Substitutions in an antibody Fv against the 13 kDa ribonucleoprotein-associated protein

The target was the 13 kDa ribonucleoprotein-associated protein: MSAPNPKAFPLADANLTNQILDLVQQAGQYKQLKKGANEATKTLNRGIAEFIVLTADTEPIEILLHLPLLCEDKNVPYVFVPSKTALGRACDVTRPVIACSVTTNEARELQSQIETIKRKIETLLI

The starting Fv, numbered sequentially along each chain, was: VH: QVQLVQSGAEVKKPGSSVKVSCKASGGSFSYDHMSWVRQAPGQGLEYLGWIVPEFDMTKYNEKFKGRVTITADKSTSTAYMELSSLRSEDTAVYYCARVKKGKKIGDVDIYWGQGTMVTVSS VL: DVVMTQSPLSLPVTLGQPASISCRSSQSLLYGLRRLSFYWFQQRPGQSPRRLIYKISNRASGVPDRFSGSGSGTDFTLKISRVEAEDVGVYYCMQLLQGPMTFGQGTKLEIK

Predicted starting complex, target first:
């Protein structure tokens, strides 16, 4: 078993990863999902991001590392999941997705699930 | 204000178990890390593990995995640490520490209980 | 595990004089989050530890301004500009970022 990349912090465990990926899939269905590192950056700057998902197997991982800093500046939770391929599937695309943003929705249909996941991520960001 | 009150000192025989409680006040502890740290006489601080009560999420120091169990009761705002198969080298003051998230990501406050002396002797 | 190494382990100081304590981590504690995981604690005789400095350089509530923290990467310093009698105790550095929470060995500050 190889050690995870220490720069991919915080890393969700398997159970939390599954919950995050399921919520990402639902966010896509409710049009509360932006895919890609550039799109995630835009949502942070626009103040509409609820939380950001990053991938620990992105190489080089440094292409993602502005996002943790921006999230901290905007006070938006963020978390790494192990696999960009798995994130791509959750985003309903056939390519890997290295980062995504779950965004606000005025209808707030997913709000309870989003808040639960945000709180779990926040316990990892100590 | 945030306070942590731990259960009283215990004297235990080798091979037995001890369960230390830590009652939190000063707001909900449901989303905090309730951590356990020990200090053997004349020694430094040694981490045992933590729990996030709302999610029953735990993590243990691998040195103690298999002997330590950390639990919490949200209704009483109390965390527990149980250490089994006690040995004389487990004699220490056991502290709970509450790691509260601040308003910004990465901001935390850490509060310590008064400590519980556990003596393991024949 | 991240090993935290303090020096000196014993620090006798004359009242009113400055004191300086170093802590070195075996791995960099700076990744993109910078300074989130590094703390200084004070443990007075017979008491539980109390937080002095969080995020490398921020003083905790109620901590006098004679205490300051600095550092980056693997090298961290706690300074006391003018030591007072109440400062006697053991000072620990601590990290939370990597693996289990780990502490330095402690630095015992005493008045000469």
């Amino acid at each position: 078993m190889s050690a995870p990349n220490p720069k991919a912090f915080p890393l969700a465990d398997a159970n939390l990863t599954n919950q995050i990926l399921d919520l990402v899939q639902q966010a896509g269905q409710y049009k509360q999902l932006k895919k890609g590192a550039n799109e995630a950056t835009k949502t942070l700057n626009r103040g509409i991001a609820e939380f950001i998902v990053l991938t620990a197997d992105t190489e080089p991982i440094e292409i993602l590392l502005h996002l943790p800093l921006l999230c901290e500046d905007k006070n938006v939770p963020y978390v790494f999941v192990p696999s960009k391929t798995a994130l791509g599937r959750a985003c309903d695309v056939t390519r890997p997705v290295i980062a995504c943003s779950v965004t606000t929705n005025e209808a707030r249909e997913l709000q309870s699930q989003i808040e639960t996941i945000k709180r779990k991520i926040e316990t990892l960001l100590i | 204000q945030v306070q942590l009150v731990q259960s009283g000192a215990e004297v235990k025989k080798p091979g037995s178990s001890v369960k230390v409680s830590c009652k939190a006040s000063g707001g909900s502890f449901s989303y905090d890390h309730m951590s356990w740290v020990r200090q053997a006489p004349g020694q430094g601080l040694e981490y045992l593990g933590w729990i996030v009560p709302e999610f029953d999420m735990t993590k243990y120091n691998e040195k103690f995995k298999g002997r330590v169990t950390i639990t919490a009761d949200k209704s009483t705002s109390t965390a527990y640490m149980e250490l089994s198969s006690l040995r004389s080298e487990d004699t220490a003051v056991y502290y709970c520490a509450r790691v509260k998230k601040g308003k910004k990501i990465g901001d935390v406050d850490i509060y310590w209980g008064q400590g519980t002396m556990v003596t393991v002797s024949s | 595990d991240v090993v935290m190494t303090q020096s000196p382990l014993s620090l006798p100081v004359t009242l009113g004089q400055p004191a300086s304590i170093s802590c070195r981590s075996s791995q960099s504690l700076l990744y993109g989050l910078r300074r989130l995981s590094f703390y200084w604690f004070q443990q007075r005789p017979g008491q539980s530890p109390r937080r002095l400095i969080y995020k490398i350089s921020n003083r905790a509530s109620g901590v006098p301004d004679r205490f300051s923290g600095s550092g980056s990467g693997t090298d961290f310093t706690l300074k006391i500009s003018r030591v007072e009698a109440e400062d006697v105790g053991v000072y620990y550095c601590m990290q939370l970022l990597q693996g289990p929470m780990t502490f330095g060995q402690g630095t015992k500050l005493e008045i000469k």

All structures and effects on binding were computed predictions, and none was measured.

Under heavy-chain I105T+V108A with light-chain G32L+L33F, predicted binding was better than at the start. Heavy-chain T105 hydrogen bonded to target E72, giving up the isoleucine's contacts with target N75, V76 and L125, and the smaller A108 only grazed target I126. Light-chain L32 made no stable contact, but F33 settled against target L69. Elsewhere, heavy-chain M57 and K101 gained packing, while K103 and G106 lost backbone hydrogen bonds. No single substitution could be credited, and all four entered the incumbent, the best design so far.

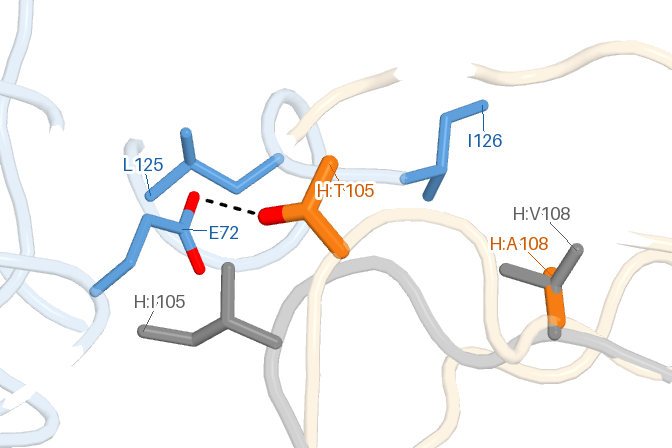
Heavy-chain I105T+V108A near target E72, L125 and I126, with the old binder laid onto the new pose (old side chains gray, new ones orange, target residues blue). Each close-up shows one of several predicted models, with close polar atoms joined by dashes; some don't hold up in repeat predictions, and the text doesn't count them.

According to the model, heavy-chain F55Y+M57Y likely diminished binding greatly. Y55 retained contact with target K120 but not R119, and Y57 merely brushed the K120 against which methionine had rested. Larger, hydroxyl-bearing side chains may have fitted this helix poorly. The incumbent was kept.

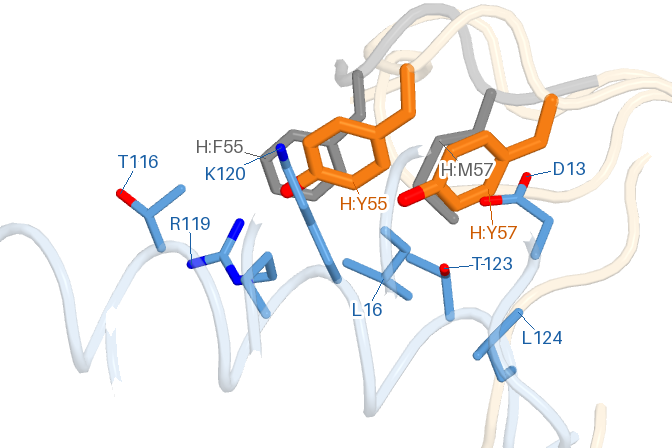
Heavy-chain F55Y+M57Y near target R119, K120, T123 and L124.

The modeled complex suggested that heavy-chain H33T+T105Y with light-chain R35W loosened binding sharply versus the incumbent. The shorter T33 lost the histidine's hydrogen bond to the target T123 backbone and most of its contact with target I126, while heavy-chain K101 came away from target L125 and I126. Y105 traded a hydrogen bond to target E72 for packing against E72 and L125. Light-chain position 35 had no stable contact before or after.

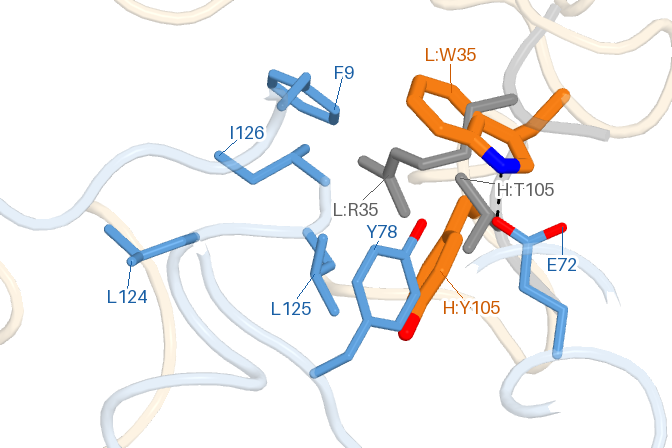
Heavy-chain T105Y and light-chain R35W near target F9, E72 and L125.

Had heavy-chain G102L+T105R with light-chain L29V+L97V been adopted, the target was predicted to be held far more weakly. R105 replaced the hydrogen bond to target E72 with a salt bridge and reached target L125. Heavy-chain K101 exchanged packing against target E122 and I126 for hydrogen bonds to the target backbone. The other substituted positions had little or no contact in either design, so the contacts did not readily explain the loss.

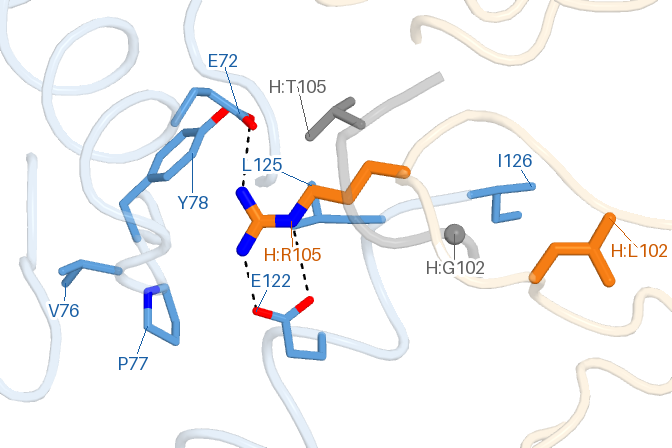
Heavy-chain G102L+T105R near target E72, E122, L125 and I126.

Given heavy-chain G106L with light-chain L32E+F33V, the model expected greatly diminished binding. In the incumbent, G106 had a backbone hydrogen bond with target I126, and light-chain F33 lay against target L69. Glycine may have allowed a close approach that leucine hindered, but the design could not be placed reliably, leaving the cause unresolved.

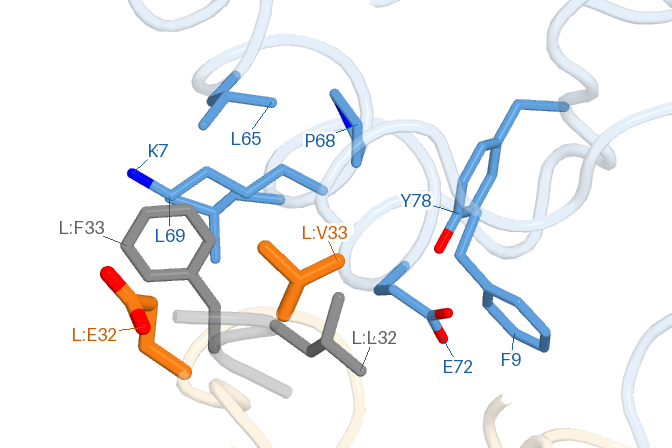
Light-chain L32E+F33V near target K7, F9, L65 and L69.

Next to the incumbent, heavy-chain Y31F+F55Y+G106L with light-chain R35Q was predicted to bind far worse. Heavy-chain Y31 had hydrogen bonded to target R119, and phenylalanine lacks its hydroxyl. The position of the Fv on the target was again uncertain, so new contacts could not be read. F55Y and G106L had each appeared in another unfavorable design, though never alone.

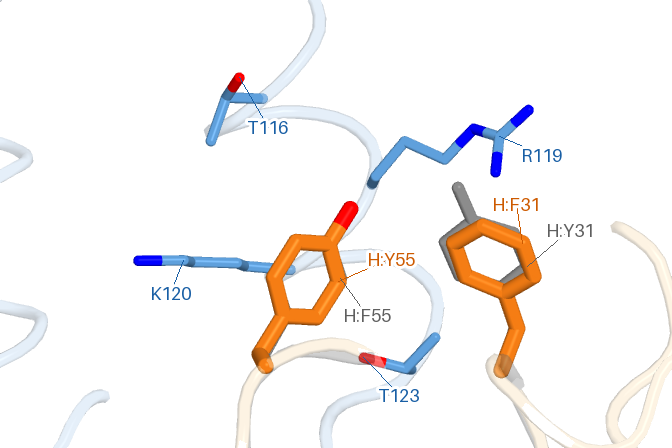
Heavy-chain Y31F+F55Y near target T116, R119, K120 and T123.

Under heavy-chain F55W+K104T with light-chain Y31E, computed binding was far worse. W55 kept the packing against target R119 and K120 and extended it to T123, although heavy-chain M57 left K120. T104 lost the lysine's hydrogen bond to the target E72 backbone. Light-chain E31 retained neither the tyrosine's packing against target P6 and K7 nor its hydrogen bond to the P6 backbone. These losses plausibly outweighed any benefit of the larger ring.

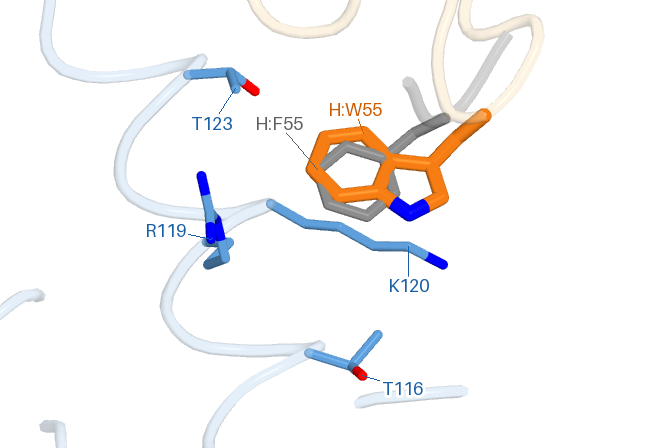
Heavy-chain F55W near target T116, R119, K120 and T123.

By the model's account, heavy-chain F55L with light-chain Y31D likely diminished binding by a wide margin. L55 still lay against target R119 and K120, but heavy-chain Y31 lost its hydrogen bond to R119. Light-chain D31, like the glutamate before it, disengaged from target P6 and K7. An acid thus seemed a poor replacement for this ring despite the nearby lysine, although both designs also altered heavy-chain F55.

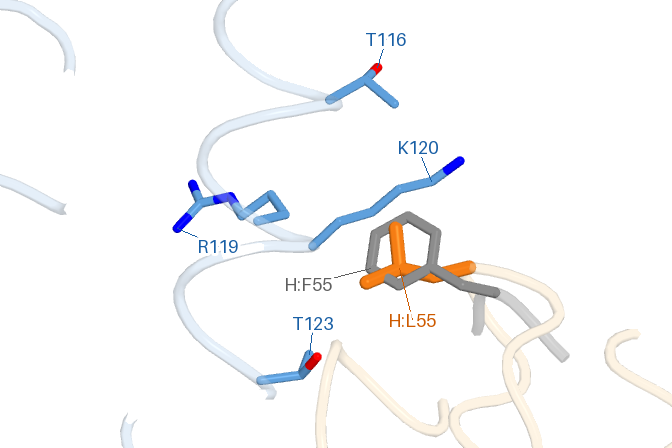
Heavy-chain F55L near target T116, R119, K120 and T123.

The modeled complex suggested that heavy-chain G102R with light-chain S37R+P100A tightened binding. Whereas S37 had only skimmed target I126, the longer R37 hydrogen bonded to the target L125 backbone. The other two positions made no stable contact before or after. The pose shifted: light-chain R34 and R35 gained hydrogen bonds to the backbone of target L69 and F9, respectively, and heavy-chain W50 met target L124. Heavy-chain K101 lost packing against target E122 and L125, and heavy-chain T105 lost its bond to target E72. The new backbone bonds may have favored this pose, and all three substitutions were carried forward.

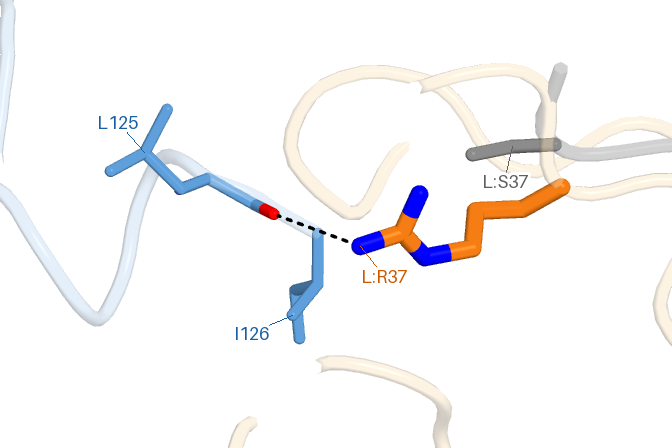
Light-chain S37R near target L125 and I126.

Had heavy-chain H33Y with light-chain Q98L been adopted, the predicted hold on the target would have been far weaker. In the new incumbent, Q98 lay against target F9, P10 and L124 and hydrogen bonded to the backbone of L11 and I126, while H33 bonded to the target T123 backbone. Leucine's side chain cannot hydrogen bond and tyrosine is bulkier than histidine, but no dependable pose emerged to support either explanation.

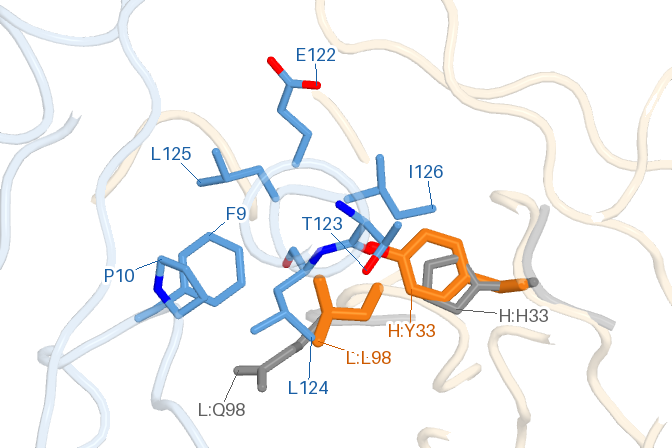
Heavy-chain H33Y and light-chain Q98L, laid onto the earlier design's pose, near target F9, P10, T123 and I126.

Given heavy-chain W50M+M57Q with light-chain R35I+Q98R, the model expected much diminished binding. M50 and Q57 gave up packing against target L124, and Q57 also left K120. I35 lost the arginine's salt bridge to target E72 and hydrogen bond to the F9 backbone, while R98 kept only packing against target F9. The pose shifted, and light-chain R34 lost its bonds to target L69 and D73. The losses were too widespread to assign to one substitution.

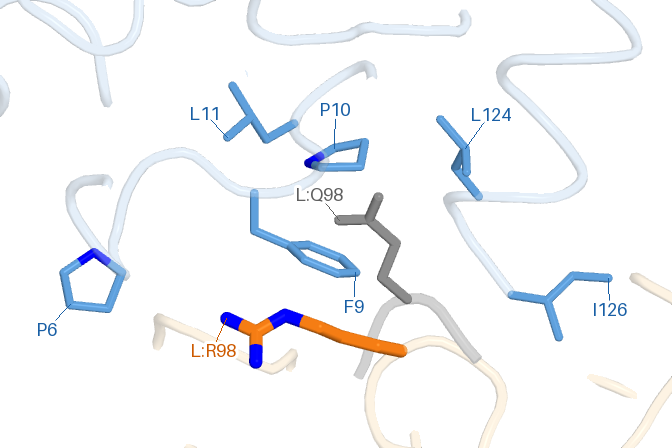
Light-chain Q98R near target F9, P10, L11 and I126.

Next to the incumbent, heavy-chain V52T with light-chain Q98M bound far worse in the prediction. T52 preserved the valine's contact with target T123, and M98 preserved the glutamine's packing and its backbone bond with target I126. The hydrogen bond to target L11 disappeared, however, as did those from light-chain R34 and R35 to the target backbone. Packing alone therefore appeared insufficient at position 98, although V52T may have contributed.

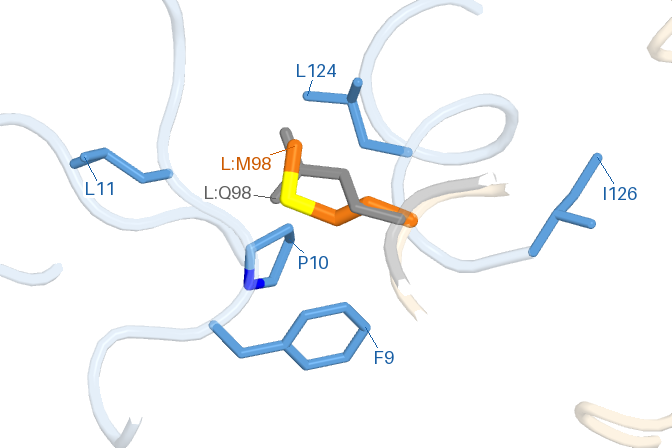
Light-chain Q98M near target F9, P10, L11, L124 and I126.

Under heavy-chain Y31E with light-chain R35F+L96K+Q98M, predicted binding was far worse. Heavy-chain E31 replaced the tyrosine's hydrogen bond and packing at target R119 with a salt bridge, and heavy-chain E54 also paired with R119. F35 retained only packing against target E72, and M98 only against target F9, while K96, like leucine, scarcely reached target I126. The added charge pairs apparently did not offset these losses.

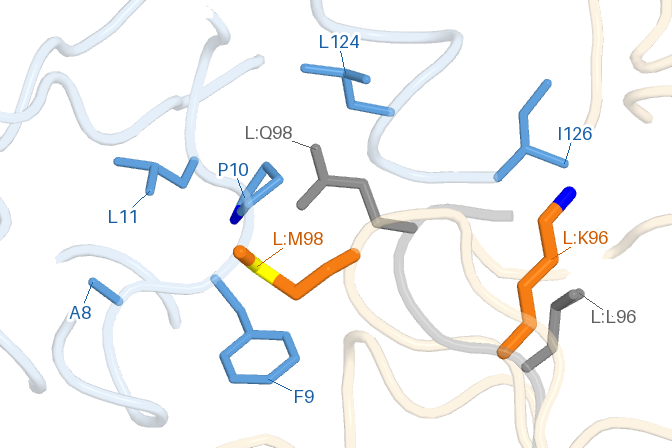
Light-chain L96K+Q98M near target F9, P10, L11 and I126.

According to the model, heavy-chain T105I with light-chain L36P likely enhanced binding. T105 had no stable contact in the incumbent, whereas the restored isoleucine nestled among target E72, N75, V76, P77 and L125 and bonded to N75 through its backbone. Neither residue at position 36 engaged the target steadily. Heavy-chain K101 gained a salt bridge to target E122, and heavy-chain K103 a backbone bond to N75, while heavy-chain W50 and light-chain Y31 lost packing. Isoleucine seemed to suit this largely nonpolar patch, so the first design may have improved despite I105T. Both substitutions were kept.

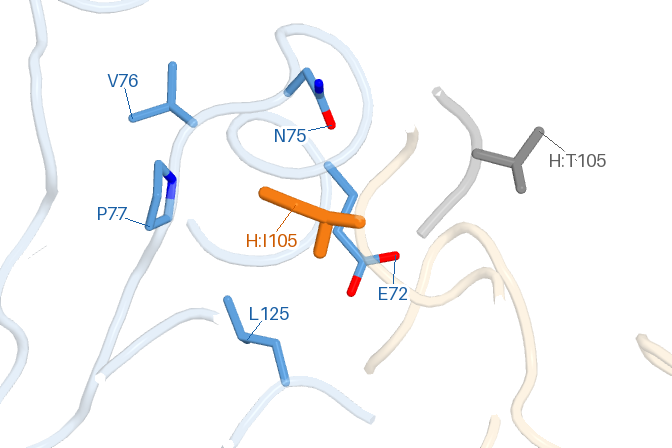
Heavy-chain T105I near target E72, N75, V76, P77 and L125, with the old binder laid onto the new pose.

The best design overall carried heavy-chain G102R+V108A and light-chain G32L+L33F+L36P+S37R+P100A. Its interface was modeled confidently, and it was predicted to bind far better than the start.

Its sequence was: VH: QVQLVQSGAEVKKPGSSVKVSCKASGGSFSYDHMSWVRQAPGQGLEYLGWIVPEFDMTKYNEKFKGRVTITADKSTSTAYMELSSLRSEDTAVYYCARVKKRKKIGDADIYWGQGTMVTVSS VL: DVVMTQSPLSLPVTLGQPASISCRSSQSLLYLFRRPRFYWFQQRPGQSPRRLIYKISNRASGVPDRFSGSGSGTDFTLKISRVEAEDVGVYYCMQLLQGAMTFGQGTKLEIK

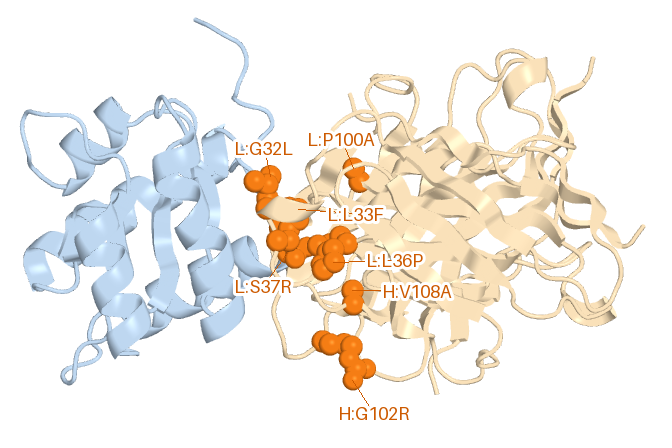
The whole final complex, with the target pale blue, the binder pale orange and side chains that differ from the start as orange spheres.

The predictions favored polar side chains able to reach the target backbone: heavy-chain H33 at target T123, and light-chain R37 and Q98 at target L125 and L11. They favored basic residues near target E72, D73 and E122, supplied by light-chain R34, R35 and R37 and heavy-chain K101. Aromatic or aliphatic residues carried much of the rest, with heavy-chain Y31, V52, F55 and M57 along the target helix from R119 to T123, heavy-chain I105 by target V76 and L125, and light-chain F33 and L97 at target F9. Disfavored, always in combination with other changes, were acids at light-chain position 31 and replacement of heavy-chain H33, F55 or G106 or light-chain R35 or Q98.